# Side-chain swaps in a minibinder against a Thermus hydrolase

The target is a hydrolase from Thermus, or possibly one domain of it. The site is mostly helical, with aliphatic and aromatic side chains interspersed with charged ones.

Target sequence: MVYLLDLSGVYCEPVEPRLLRLLAEESGEPVFYLSEAFYALLPRLKAEGAQALEALFPGASRLYPKAFRPRGLAFPEPFHLVSDLPPPEGVLAYHAPDKLEALALALEALGLAPGEAVYWDDNPLWVERARGLGVRAELFLP

Starting binder, 63 residues: MAMTIKEKYERYYKPYGGLWYESYRNGDIDPEAYEFLRSLSNEQLKEFIEFIKEDYEERRRRR

This is the structural model for those sequences.
């Protein structure tokens, strides 16, 4: 059985809130304001990568890799990572800005039919959407 | 005539009232708004973010 794991929230702790906290600490801006600006750039971050963060302040892109903290859990093998966020250097993941597109890329690259993999995501919405593609999607409860 | 970044901000972002991300997560974003945000250059994005800052300050004062 092959496992596909969401990078953010399954393999790693949730990346977006950790990244936002790092950005707020570095900039000294109020978290509420910074969160609005961060979420407005999110489509570009997902499509083009950490350099999009430079719109917030100079050097912001350097914080991106620090947002990816592995949970350190043992996962069933073999497993592969799927992410709608571009993986940082040293992290191998199937990536597309759309989560379902990333999942489809993984299945295609691995030569798997949707029912031949188990997909874990900590967001119930993505579990439901992945099931709509015929994937064995399960809610990950850390 | 091409729309200015301010005009695009007012058309595609401001109507969400600070709830853009929640609307995005729920699949309620106008596809044109999503594509607009994705297509901004770095310079345009910097200018766009200044309007977010101004809007945030204005909303805070109204309360």

All structures and outcomes here come from prediction, and none is a bench measurement. Each variant applies swaps to the best binder so far, the incumbent. That is initially the starting design, which has no reliable placement on the target.

## L37Y+L40E

Predicted affinity falls with L37Y+L40E. A helix 3 leucine becomes a larger aromatic, and a loop leucine becomes an acid. Neither design docks convincingly, so no contacts explain the drop.

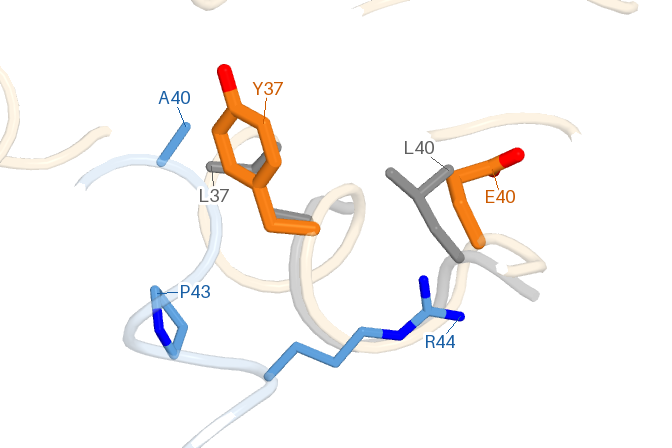
L37Y+L40E with target A40, P43 and R44, showing old side chains in gray, new ones in orange and target residues in blue. In every panel, a dashed line is a polar contact in that particular model; the discussion ignores those that don't recur across predictions.

## Y13N+G18Y+K53P

Y13N+G18Y+K53P is expected to reduce affinity. Helix 1 loses a ring, a flexible loop position gains one, and proline enters helix 4. Proline may disrupt that helix, but the pose remains uncertain and the swaps cannot be separated.

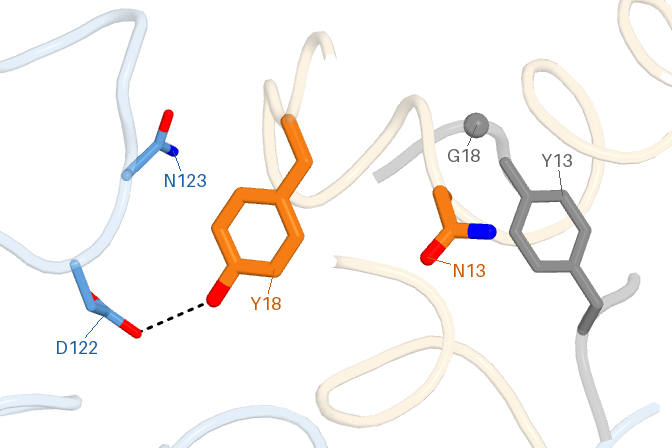
Y13N+G18Y with target D122 and N123, the old binder overlaid on the new pose.

## G18N+Y21I

G18N+Y21I leaves predicted affinity about level. The loop glycine becomes a polar amide, and a helix 2 tyrosine becomes a branched aliphatic. No dependable pose emerges, and the incumbent stays.

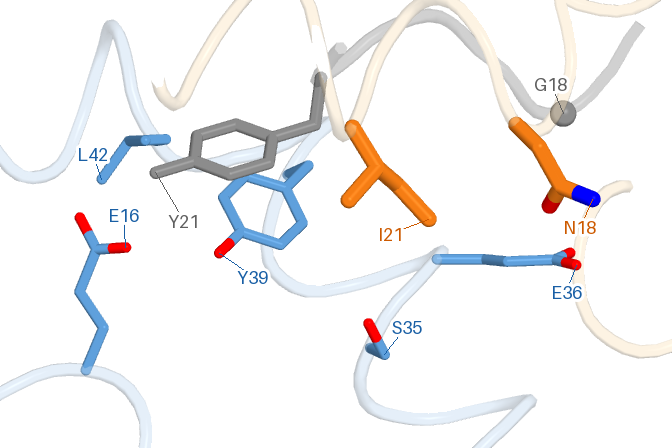
G18N+Y21I with target S35, E36, Y39 and L42.

## L37H+K53Q+Y56E

With L37H+K53Q+Y56E, predicted affinity falls. Helix 3 becomes more polar, while helix 4 loses a positive charge and trades a ring for an acid. Losing hydrophobic surface could matter, though there is no trustworthy interface to check.

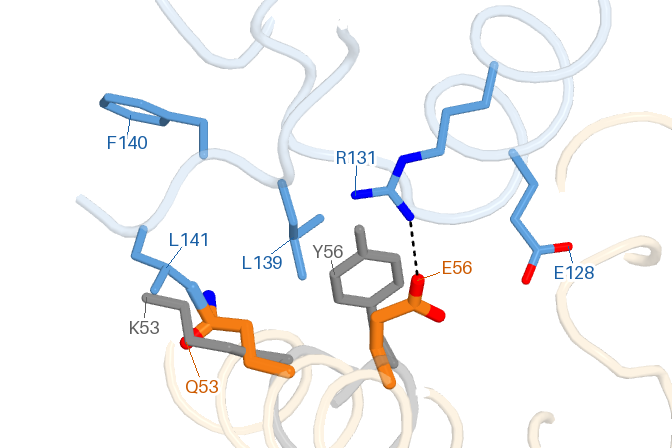
K53Q+Y56E with target E128, R131 and F140, the old binder overlaid on the new pose.

## Y13Q+K53M

Y13Q+K53M lowers predicted affinity. Glutamine replaces the helix 1 aromatic, and methionine keeps a long side chain in helix 4 without the charge. The binder's placement is still unresolved, as is the cause.

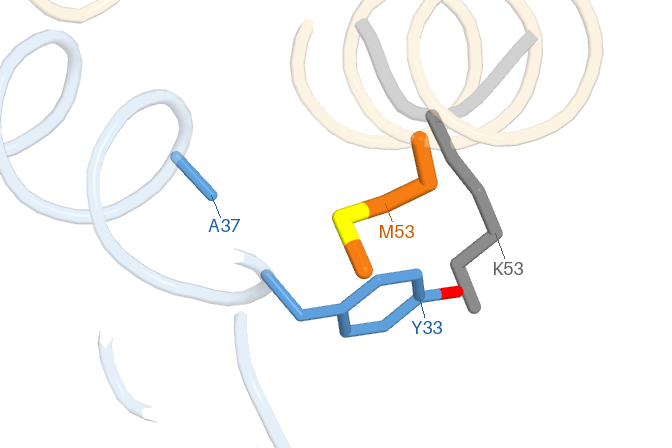
K53M with target Y33 and A37.

## Y24I+L37R

The pair Y24I+L37R is expected to reduce affinity. It puts a beta-branched residue in helix 2 and a long cation in place of a helix 3 leucine. Neither has contacts that can be assigned with confidence.

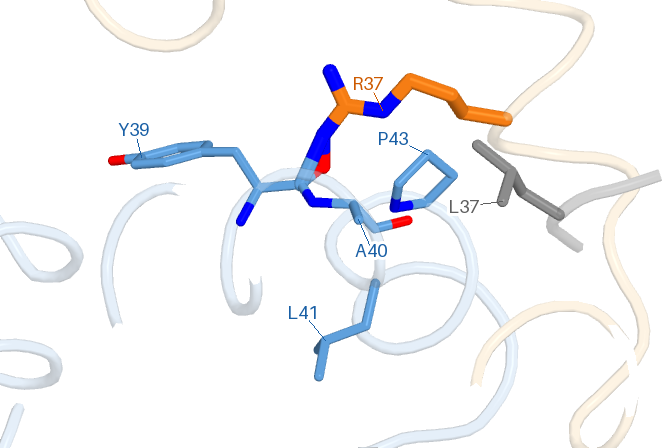
L37R with target Y39, A40, L41 and P43.

## L40F+I52F+Y56F

Predicted affinity drops for L40F+I52F+Y56F. Phenylalanines in the loop and helix 4 offer broad nonpolar faces, yet the binder finds no definite orientation. Aromatic bulk generally helps only where there is a surface shaped to receive it.

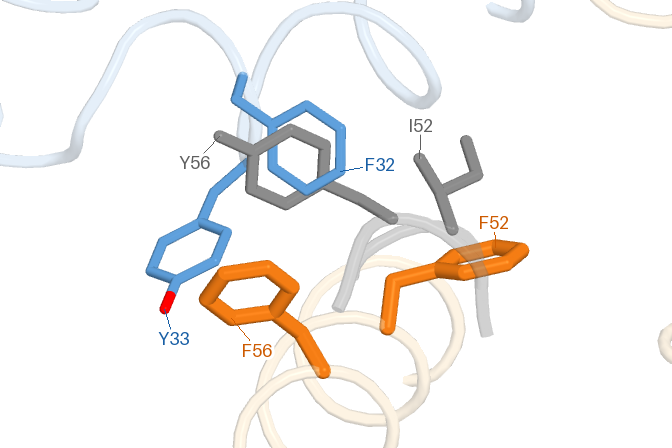
I52F+Y56F with target F32 and Y33, the old binder overlaid on the new pose.

## W20R+K46L

W20R+K46L brings predicted affinity down. Helix 2 exchanges a large indole for a charged group, while a helix 4 lysine turns hydrophobic. Without a credible pose, either swap could be responsible.

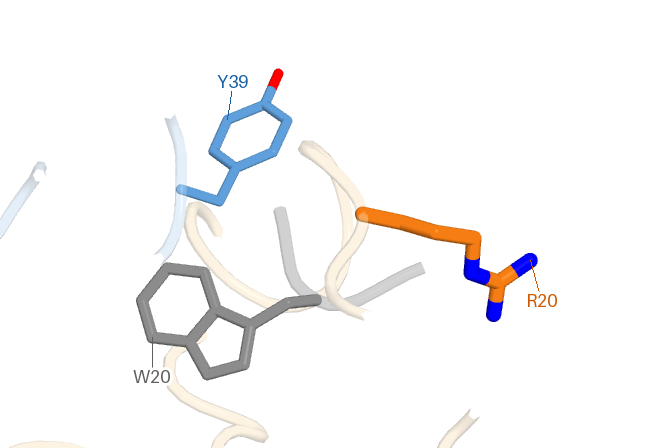
W20R with target Y39, the old binder overlaid on the new pose.

## L37K+L45N+I52K

Affinity is expected to fall with L37K+L45N+I52K. Three aliphatic residues in helices 3 and 4 become charged or polar. That might weaken packing within the binder or against the target, but the uncertain complex cannot show which.

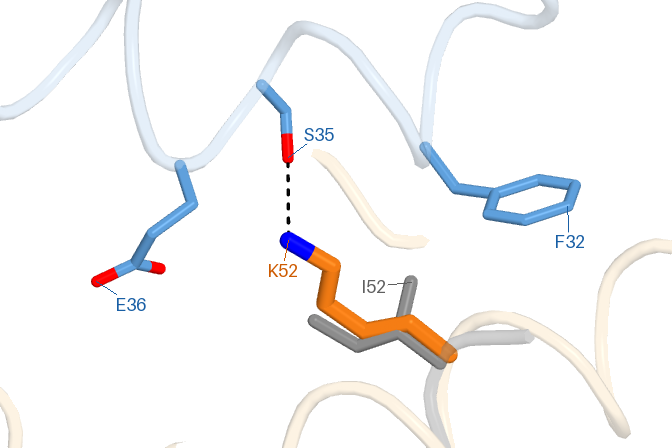
I52K with target F32, S35 and E36, the old binder overlaid on the new pose.

## L45Y+I52M+K53L

L45Y+I52M+K53L is expected to reduce affinity. Helix 4 gains a ring and a flexible thioether, and loses a charge. This largely nonpolar set produces no settled interface to interpret.

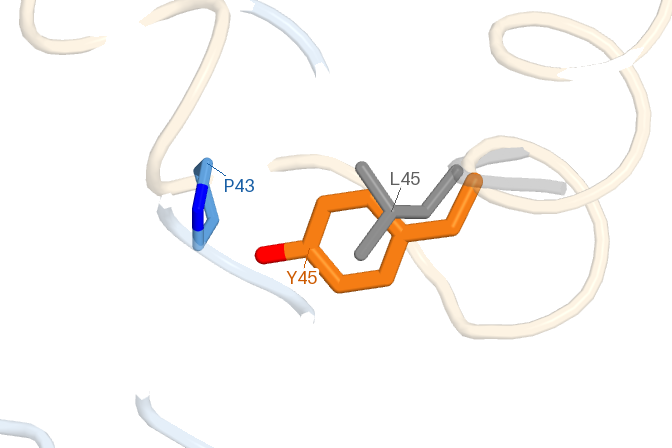
L45Y with target P43, the old binder overlaid on the new pose.

## L37A+L40E

Predicted affinity falls with L37A+L40E, and docking remains ambiguous. The loop glutamate has now lost alongside both a large and a small residue at binder position 37. That makes L40E a suspect, although both variants also remove L37.

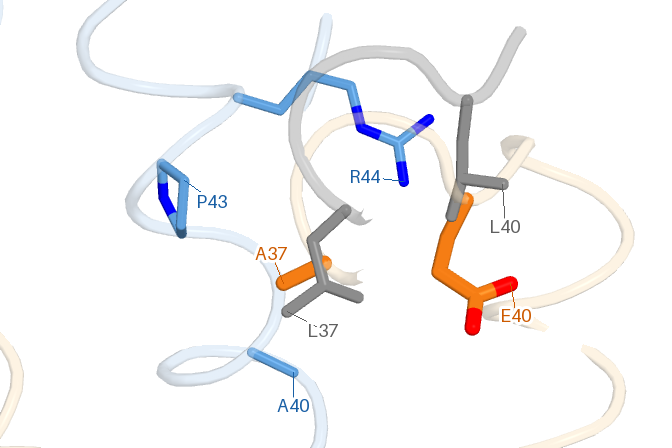
L37A+L40E with target A40, P43 and R44.

## Y24M+N42G+K53R

Y24M+N42G+K53R is expected to enhance affinity, and it becomes the incumbent. The binder now has a well-defined pose. Its M24 in helix 2 rests against target Y39, L42 and P43. In helix 4, its R53 forms a salt bridge with target E29 and lies against target Y33, while its G42 only grazes target R44.

Flexible methionine may fit the nonpolar patch more easily than a rigid tyrosine ring. Arginine plausibly suits its spot because it can pair with an acid while lying along an aromatic. The swaps arrive together, so none earns the credit alone.

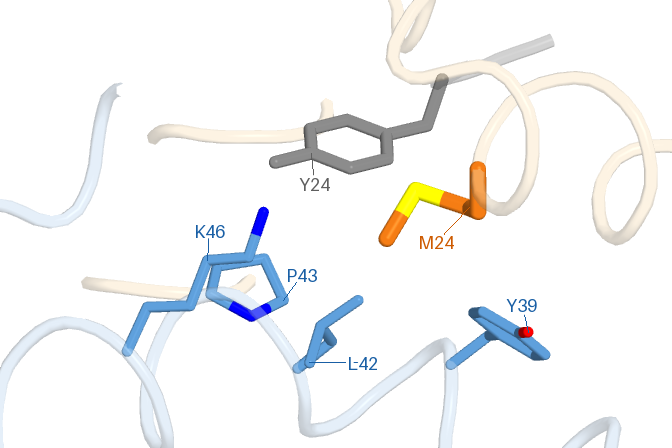
Y24M with target Y39, L42, P43 and K46.

## Y21E+R25Q+L37G

Against the new incumbent, Y21E+R25Q+L37G lowers predicted affinity. Beforehand, binder Y21 leans on target Y39, binder L37 covers target A40 and P43, and binder R25 just brushes target Y39 and N123. Afterward the pose is unreliable. An acid and a glycine probably cannot replace that nonpolar packing, and glycine may also loosen helix 3.

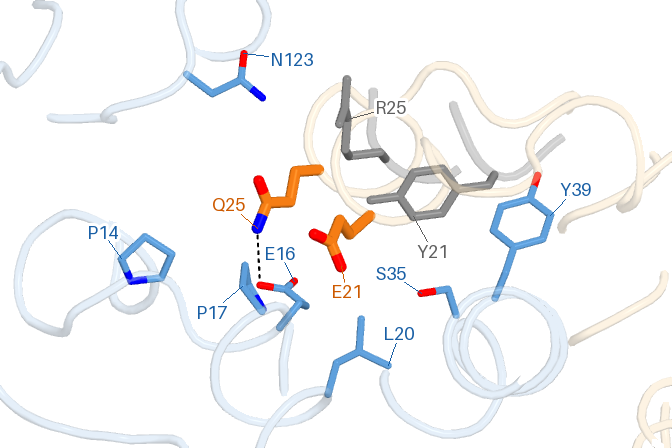
Y21E+R25Q with target residues including E16, S35, Y39 and N123.

## R25F+R59E

Predicted affinity falls with R25F+R59E, and the defined placement is lost. In the incumbent, R25 makes only marginal contact, whereas R59 in helix 4 forms a salt bridge with target E36. Turning that attraction into repulsion is a plausible cause, though the new phenylalanine may contribute.

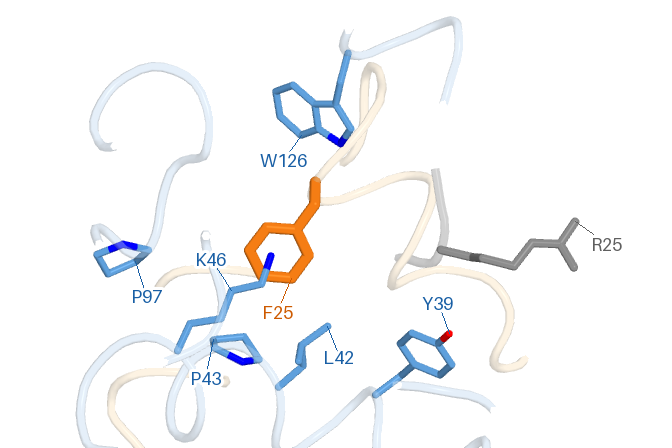
R25F with target Y39, L42, P97 and W126, the variant overlaid on the earlier pose.

## L37V+R38A

With L37V+R38A, predicted affinity rises sharply, and both helix 3 swaps carry forward. Binder L37 sits on target A40 and P43, whereas the smaller V37 meets target L41 and P43. Binder R38 lies against target P43 and A47. Its replacement, A38, keeps the P43 contact and makes a backbone hydrogen bond to target R44.

Contacts also change elsewhere. Binder W20 gains a hydrogen bond to the backbone of target Y39 and packing against target P43. Binder L45 exchanges target L41 for R44, while binder M24 and I49 lose their contacts with target Y39 and A55, respectively.

Smaller side chains may let helix 3 settle closer, and removing a positive charge near target R44 could help. Neither swap is tested alone.

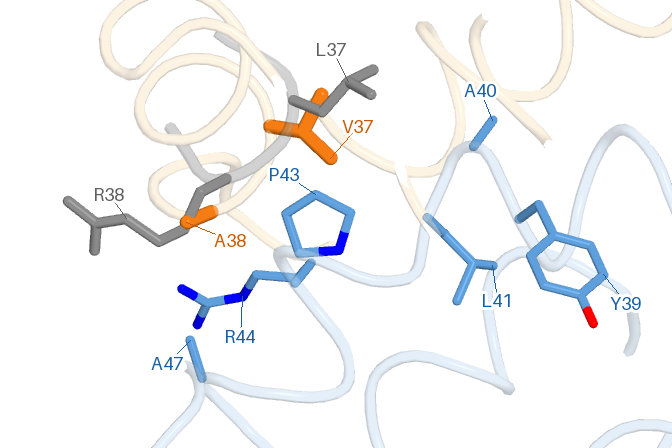
L37V+R38A with target A40, L41, P43, R44 and A47.

## A38I+L40D+K46R

A38I+L40D+K46R is expected to reduce affinity greatly. The incumbent's A38 touches target P43, its A38 and L40 both make backbone hydrogen bonds to target R44, and its K46 rests on target A55. The variant has no convincing pose.

Aspartate might look attractive near an arginine, but the existing bonds depend on backbone position. Bulkier isoleucine or an altered loop could disturb that geometry, and an effect of K46R cannot be excluded.

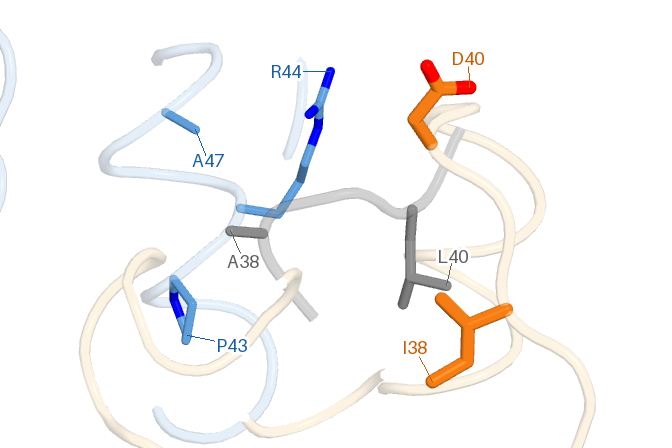
A38I+L40D with target P43, R44 and A47, the variant overlaid on the earlier pose.

## V37L+L45S

Predicted affinity falls steeply with V37L+L45S. Leucine at binder position 37 retains target P43 but loses target L41. Binder S45 hydrogen bonds to target R44, replacing leucine's packing against target R44, A52 and A55.

Binder W20 loses both its bond to the target Y39 backbone and its contact with target P43. Binder Y13 trades packing on target A40 for a hydrogen bond to target E36, and binder M24 and I49 pick up target Y39 and Y33, respectively. The new contacts apparently fail to repay the losses, though the blame cannot be divided between the swaps.

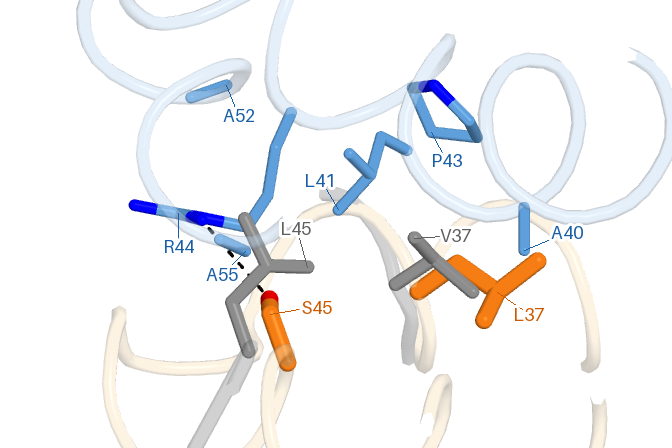
V37L+L45S with target L41, P43, R44, A52 and A55.

## The resulting design

The best design carries Y24M+L37V+R38A+N42G+K53R. Its modelled interface is confident, and its predicted affinity is far above that of the start.

Final sequence: MAMTIKEKYERYYKPYGGLWYESMRNGDIDPEAYEFVASLSGEQLKEFIEFIREDYEERRRRR

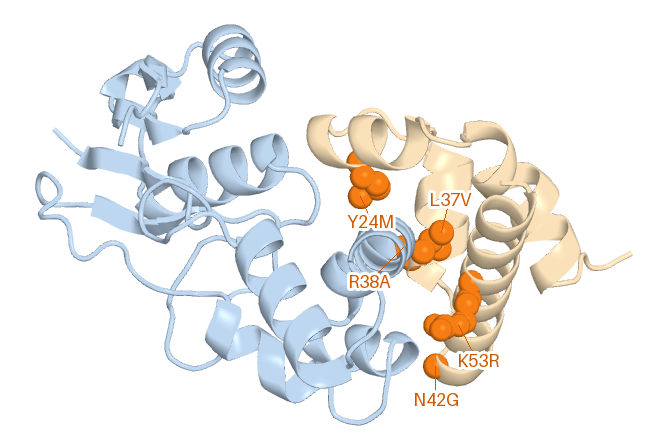
The final complex, with the target pale blue, the binder pale orange and side chains that differ from the start as orange spheres.

## What this target wants

The predictions favor close nonpolar packing over target Y39 through P43, supplied by binder aromatics Y13, W20, Y21, Y34 and F48, flexible M24, and compact V37 and A38. Binder W20 also hydrogen bonds to the target backbone. Beside this patch, target R44 takes backbone hydrogen bonds from binder A38 and L40, while aliphatic binder L45 covers target R44, A52 and A55.

Along helix 4, binder I49, I52 and Y56 extend the packing toward target F32 and Y33. Complementary charges complete the interface, with binder R53, R59 and D28 pairing with target E29, E36 and R129, respectively.

The predictions disfavor variants that make the packing positions polar, enlarge binder positions 37 or 38 beyond valine and alanine, strip position 37 to glycine, or put acids at binder positions 40 or 59. Every variant combines swaps, so these preferences are inferences about individual positions.